This site on a winged helix-turn-helix transcriptional regulator from the Terrabacteria group asks a binder to cover exposed methionines and valines while accommodating the acidic and basic side chains around them. Burying the greasy surface is favorable, but burying a neighboring charge without a partner is costly.

Target sequence: MVTTGDVRFGFQSPGDSPGFLLLQITQLWQRRQRAALEPLNLTHGQFVLLAGIGWLAKMGEPISQVQLAQHVEADVMMTSEVLRSLERKGLVERTPHPHDSRAKALRLTPAAGPLVNQAVEIVEQVDREFFAVLGDNLPHMLDLMQRLLDQDE

Starting design, a helical minibinder of 93 residues: SSEEENRERLYELFVRLVELLEDPNADYDEIDEVQYQIGKMLRENFGFSELDFVGYNQKEVFDFLRRRFEDNERIREVLDKLEEKMREYFERN

This is the structural model for those sequences.
């Protein structure tokens, strides 16, 4: 028997809601990623920014903080906090932008390269293990996820 | 500090950031310090976490802030102006 007071739902349980399941899957995945990065002394956000700088460096320097925030789809103000943490850890260097006093150029320090490569390997292994339960259904799930991402709204 | 003290401090930071973004002579360190303090407050006082910052782009952060402060006209007004100035900052960089 379900007692809901004045609240009505279009589904019998939270497990029948795609939106609720998506939230739960995301939270579980994030917990697994966070736990795997902890031995490297990296938060997931720190990893995302480090990987983003590494990726953008292949496209060419200088790399600005705005460019990085756009690439990883993050807020510039919150990106600033995490970049200071990475700079303090000696993993990111910020230097004056040659043409704009209101910007700095970002680059990975020499110490960061091996660490980022190690972190990418760990993150990719966690990702493989997380989705392994889907077995032969994984290609279909990827297709469905891509269809959701392709929506024009 | 209390919720009201946090709201007042955040408002002051928003005003300051607008002033810096309007000043062609402001430099990165001044802008970054205010951005850093805002980001810290959003994480520590207003419900964002470091893990969640990737899930909230600039527009989503401002929509959250406008809803959070819907009862405060001066904060809503500065948020609208700040979002405009941040958008111009993105376009320049």
């Amino acid at each position: 028997m379900v007692t809901t007071g004045d609240v009505r739902f279009g589904f019998q349980s939270p497990g029948d809601s795609p939106g609720f399941l998506l939230l739960q899957i995301t939270q579980l995945w994030q917990r697994r990623q966070r736990a795997a990065l902890e031995p490297l002394n990296l938060t997931h956000g720190q990893f995302v920014l480090l990987a983003g700088i590494g990726w953008l460096a292949k496209m060419g320097e200088p790399i600005s903080q705005v460019q990085l925030a756009q690439h990883v789809e993050a807020d510039v103000m919150m990106t600033s906090e995490v970049l200071r943490s990475l700079e303090r850890k000696g993993l990111v260097e910020r230097t004056p932008h040659p043409h704009d006093s209101r910007a700095k150029a970002l680059r990975l320090t020499p110490a960061a390269g091996p660490l980022v490569n190690q972190a990418v390997e760990i993150v990719e292994q966690v990702d493989r293990e997380f989705f392994a339960v889907l077995g032969d259904n994984l290609p279909h799930m990827l297709d469905l996820m891509q269809r959701l991402l392709d929506q024009d709204e | 500090s209390s919720e009201e003290e946090n709201r007042e401090r955040l408002y002051e930071l928003f005003v300051r950031l607008v002033e810096l973004l309007e000043d062609p002579n402001a430099d990165y360190d001044e802008i970054d310090e205010v951005q850093y303090q805002i980001g810290k407050m959003l994480r520590e006082n207003f419900g964002f976490s470091e893990l969640d910052f990737v899930g909230y782009n600039q527009k989503e952060v401002f929509d959250f802030l406008r809803r959070r402060f819907e009862d405060n006209e001066r904060i809503r007004e500065v948020l609208d102006k700040l979002e405009e100035k941040m958008r111009e900052y993105f376009e320049r960089n």

All structures were generated by a model, and all effects on binding were computed from them rather than measured. Mutations were always in the binder, and each mutant was compared with the parent sequence, the best design at that point.

## Mutant 1: Y28H and Q35I

In binder helix 2, Y28 hydrogen-bonded to target Q65 and R94, and Q35 lay against target M77. Predicted binding was about unchanged, and the parent sequence stayed. The mutant could not be placed reliably, leaving its contacts unknown.

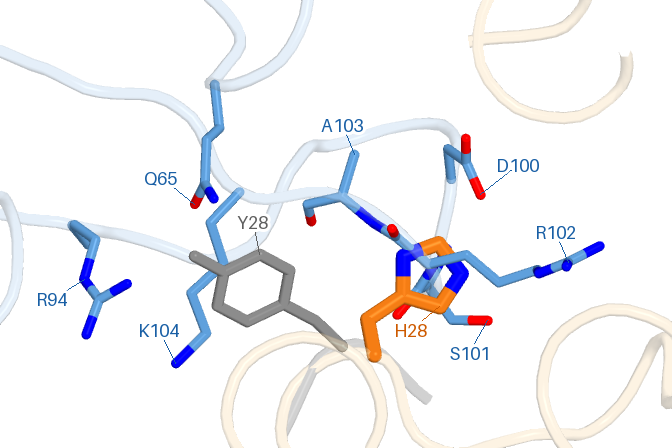
Y28H, overlaid on the parent's pose near target Q65 and R94, with the old side chain gray, the new one orange and target residues blue. In every panel, a dashed line is a polar contact in that particular model; the text follows the consensus of the predictions, so the two can differ.

## Mutant 2: Q35M and L51D

Q35 touched target M77, while L51 in helix 3 only grazed target Q30 and R34. The pair was predicted to improve binding and was carried forward. M35 covered both V76 and M77 of the target, and D51 formed a salt bridge with target R34. Either the wider nonpolar contact or the charge pairing could account for the gain.

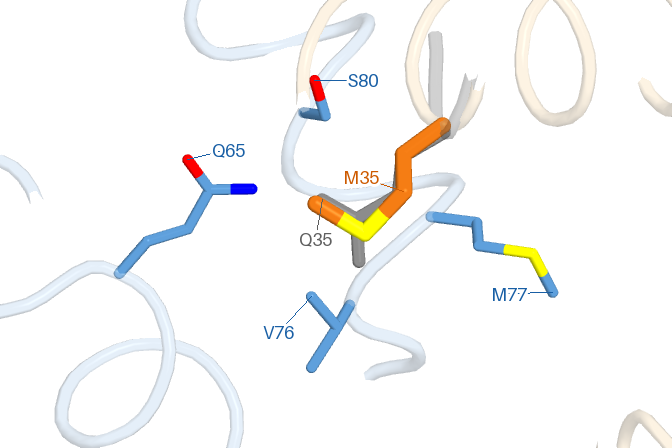
Q35M beside target V76 and M77.

## Mutant 3: Y89W

Y89 in helix 5 leaned on target R102 and hydrogen-bonded to its backbone. The modelled interaction got stronger, and W89 entered the parent sequence. Tryptophan kept the hydrogen bond while contacting target V66 and V76, suggesting that its larger ring covered the hydrophobic patch better.

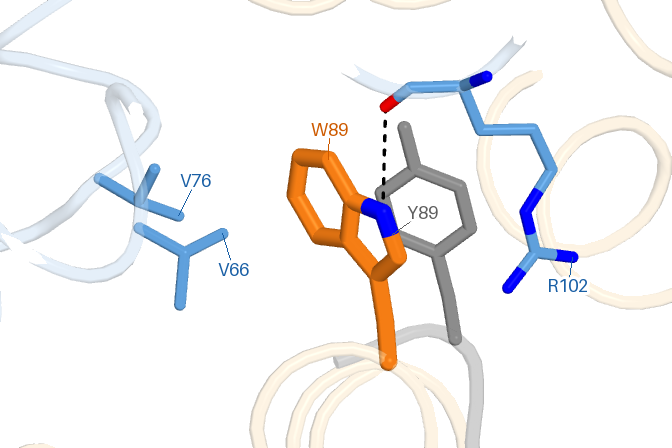
Y89W with target V66, V76 and R102.

## Mutant 4: L17Y and E33K

L17 in helix 1 touched target M77, and E33 in helix 2 paired with target R84. This mutant underperformed in silico and was dropped. Y17 still reached the methionine, but K33 hardly met the arginine. Replacing a salt bridge with like charges was the likely cost, although neither mutation was tested alone.

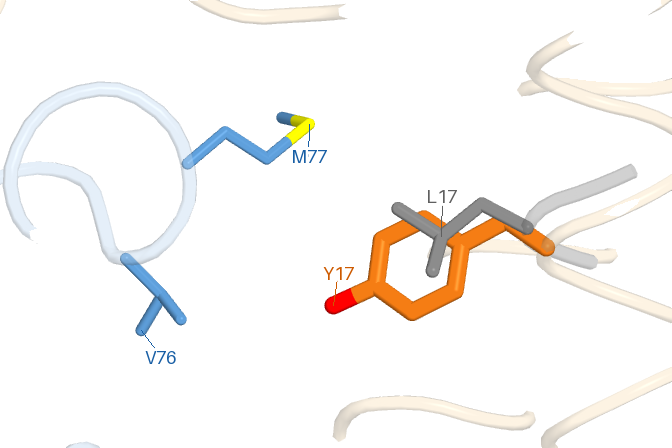
L17Y near target V76 and M77.

## Mutant 5: Y36K and D51E

Y36 in helix 2 lay across target S80, E81 and R84, while D51 paired with target R34. The mutations were predicted to impair binding severely and were discarded. No dependable pose emerged. Losing the broad aromatic surface seems more disruptive than lengthening an acid, but either may have contributed.

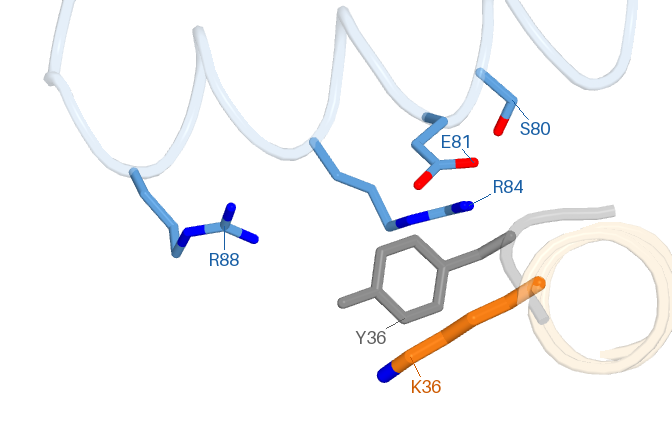
Y36K facing target S80, E81 and R84.

## Mutant 6: E33D and M35Q

E33 formed a salt bridge with target R84, and M35 covered target V76 and M77. The modelled interaction got weaker, so the parent sequence stood. D33 preserved the bridge, whereas Q35 lost the valine contact, which points tentatively to the polar glutamine as the liability.

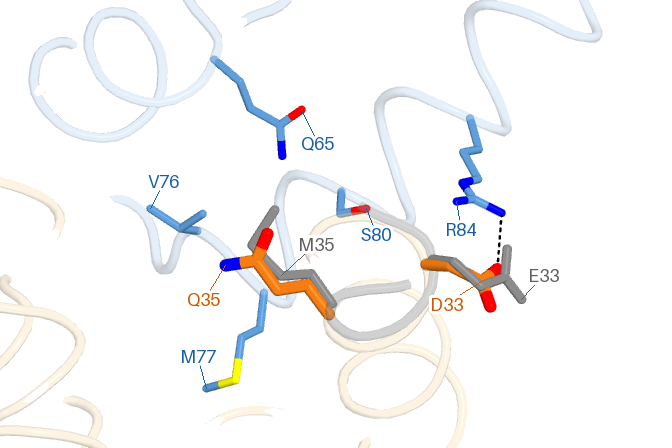
M35Q and E33D with target V76, M77 and R84.

## Mutant 7: S49D

S49, in a binder loop, just brushed target M78. The mutation made little difference in silico and was not kept. D49 found no stable partner on the target, so its charge probably had little to offer.

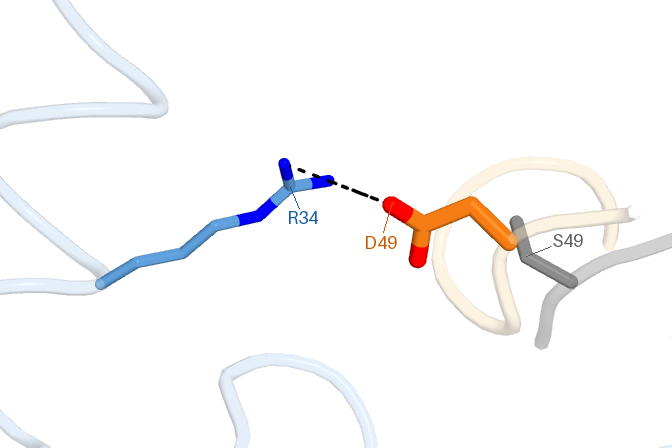
S49D with target R34.

## Mutant 8: D32E

D32 in helix 2 hydrogen-bonded to target S80 and bridged target R84 and R94. Computed binding held steady, and D32 was retained. The longer E32 kept only the R94 bridge but touched target Q65, while binder P24 gained a backbone hydrogen bond with target R102. These gains may have offset the losses.

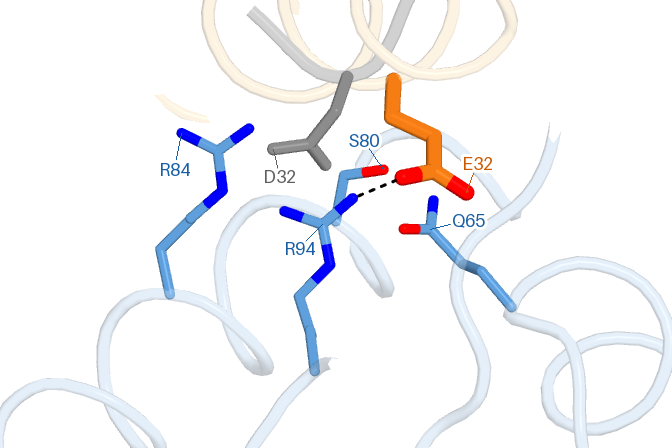
D32E among target Q65, S80, R84 and R94.

## Mutant 9: L17I and F90L

L17 contacted target M77, and F90 in helix 5 spanned target V66, Q70 and V76. The mutant roughly matched the parent sequence in silico and was set aside. I17 had no lasting contact and L90 reached only target V66, suggesting that the lost packing was dispensable.

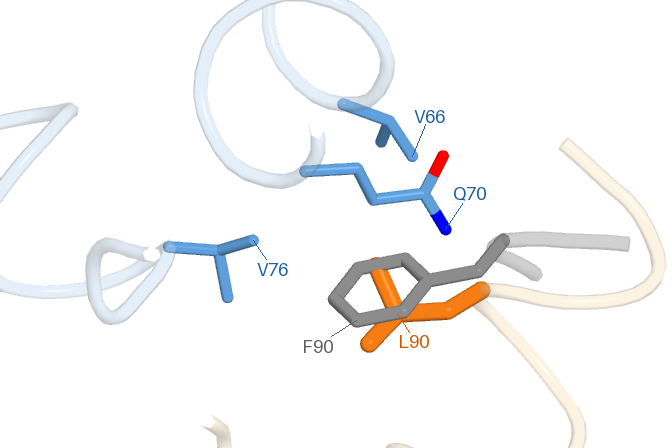
F90L beside target V66, Q70 and V76.

## Mutant 10: Y28H and V54E

Y28 hydrogen-bonded to target Q65 and R94 and lay along target R102 to K104; V54 in helix 3 touched target V48. Little change in binding was predicted, and neither mutation was adopted. H28 lost both side-chain hydrogen bonds but stayed against the target loop. E54 gained a hydrogen bond to target H44, possibly compensating.

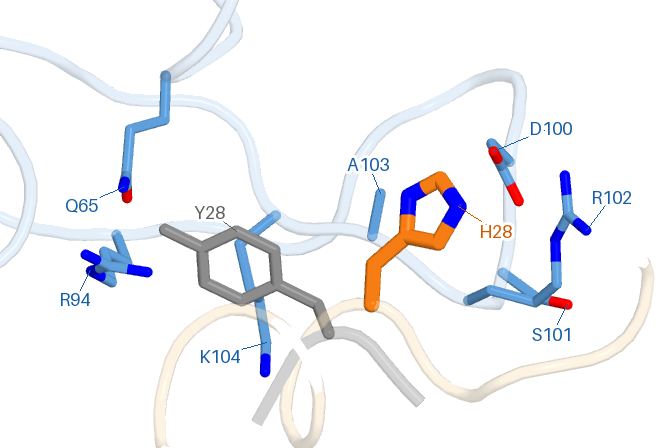
Y28H with target Q65, R94, R102 and A103.

## Mutant 11: Y28K and Y36L

Y28 held target Q65, R94 and the loop around R102, while Y36 covered target S80, E81 and R84. The modelled interaction became far weaker, and both tyrosines stayed. The pose was too uncertain to interpret. Both mutants lacking Y36 fared badly, hinting that its ring mattered, though K28 may also have been repelled by the basic target residues nearby.

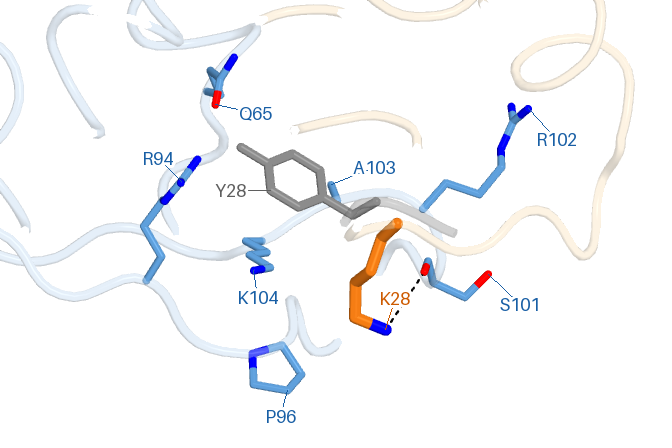
Y28K near target R94, R102 and K104.

## Mutant 12: R92K

Binder R92 in helix 5 sat close to another positive charge, target R102. The swap was about neutral in silico and was not retained. K92 remained near that arginine, so any repulsion presumably persisted.

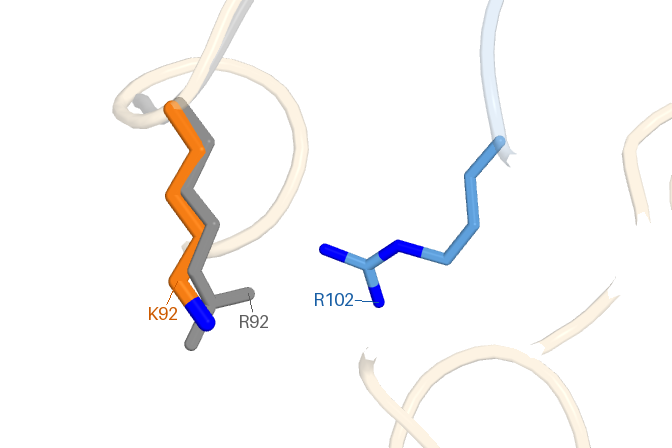
R92K next to target R102.

## Mutant 13: F53A and M86L

F53 in helix 3 rested on target D75 and M78, and M86 in helix 5 on target V76 and M77. Together the mutations were predicted to boost binding, and both joined the parent sequence. A53 and L86 made only glancing contact, so their own packing did not explain the gain. Removing bulk may have let neighbors resettle: binder F48 reached target M78, and binder Y56 moved its backbone hydrogen bond from target E73 to D75.

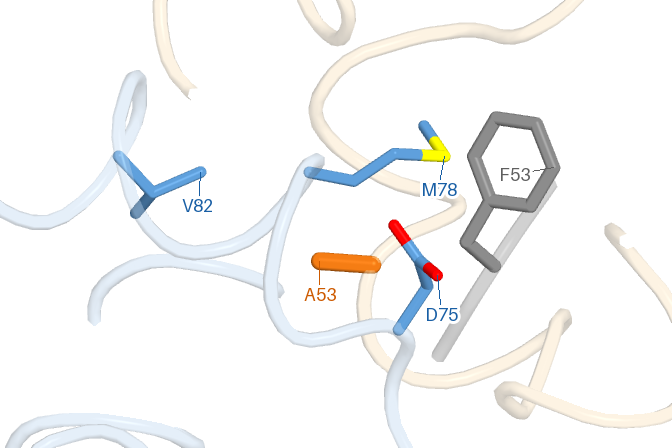
F53A with target D75, M78 and V82.

## Mutant 14: M35A and Q58T

M35 covered target V76 and M77, and Q58 in helix 4 hydrogen-bonded to target D75. The mutant underperformed by a wide margin in silico and was rejected. T58 kept its bond and added one to the backbone of target V76, whereas A35 no longer reached that valine. The lost nonpolar coverage was the likelier cause.

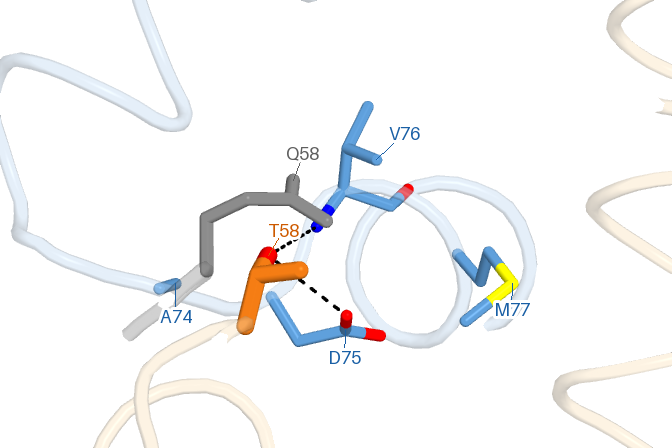
Q58T beside target D75 and V76.

## Mutant 15: A26H and M35Y

A26, in a binder loop, touched target R102, and M35 sat on target V76 and M77. This pair was predicted to diminish binding sharply and was abandoned. Both new residues kept those contacts, but hydrogen bonds were lost between binder Y28 and target R94 and between binder D32 and target S80. Extra bulk at either position may have displaced helix 2.

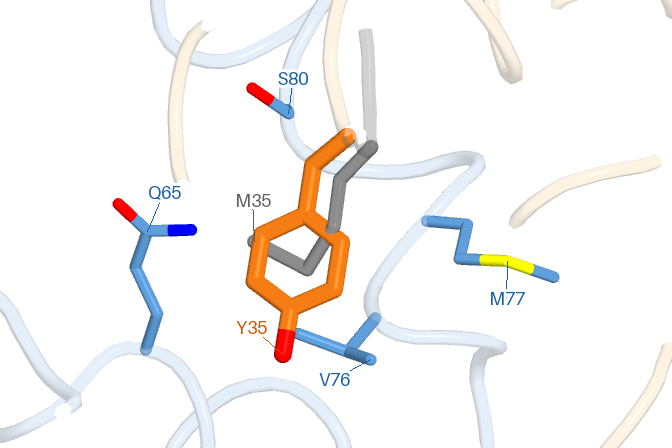
M35Y against target V76 and M77.

## Mutant 16: L42Y and Q58N

L42 in helix 2 contacted target M78, while Q58 hydrogen-bonded to target D75. The mutant outperformed the parent sequence in silico and replaced it. Y42 spanned target M77 and M78, and N58 rested on target D75 while hydrogen-bonding to the backbone of V76. Broader methionine coverage, the shorter amide's fit, or both may have helped.

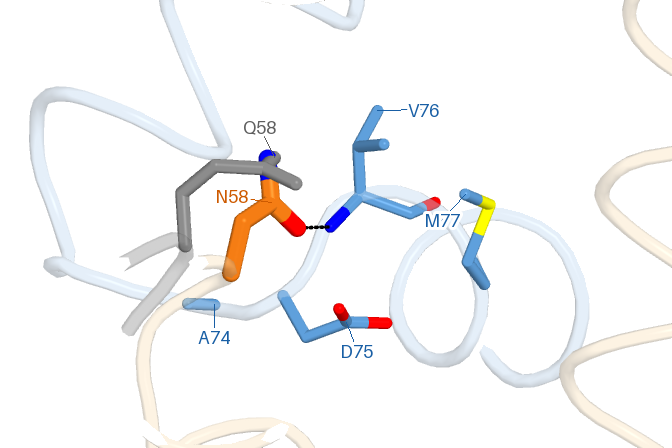
Q58N beside target D75 and V76.

## Mutant 17: G55N

G55 in helix 3 had no consistent contact with the target. The modelled interaction was essentially unchanged, and glycine stayed. N55 also found no partner, which probably explains the tolerance.

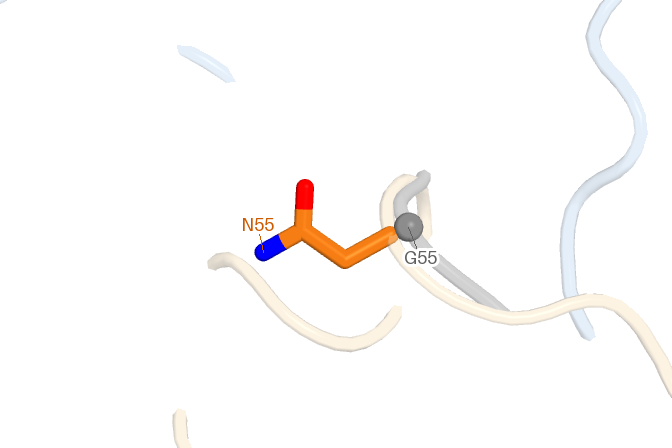
G55N, with no target residue close enough to be drawn.

## The final design and what the target favors

The best design was mutant 16, carrying Q35M, L42Y, L51D, F53A, Q58N, M86L and Y89W. Its interface was modelled with confidence, and it far outperformed the starting design in silico.

Final sequence: SSEEENRERLYELFVRLVELLEDPNADYDEIDEVMYQIGKMYRENFGFSEDDAVGYNNKEVFDFLRRRFEDNERIREVLDKLEEKLREWFERN

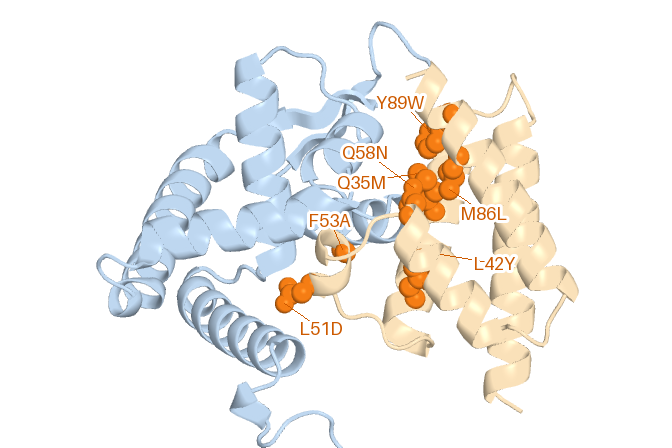
The final complex, with the target pale blue, the binder pale orange and side chains that differ from the start as orange spheres.

The predictions favored nonpolar cover over target V66, V76, M77 and M78. On the binder, that meant a flexible methionine at 35, tyrosine at 42 and tryptophan at 89, the only gain traced to a single mutation. Near target D75, they favored a small residue at 53 and asparagine at 58, each adopted alongside another change.

Around this core, the preferred models paired binder acids with target bases: D29 with K104, D32 with R84 and R94, E33 with R84, and D51 with R34. Binder Y28 and Y36 supplied ring surfaces, with histidine apparently tolerated at 28.

The predictions argued against alanine, glutamine or tyrosine at binder position 35, lysine at 28 or 33, and loss of the ring at 36, although each of these warnings came from a double mutant.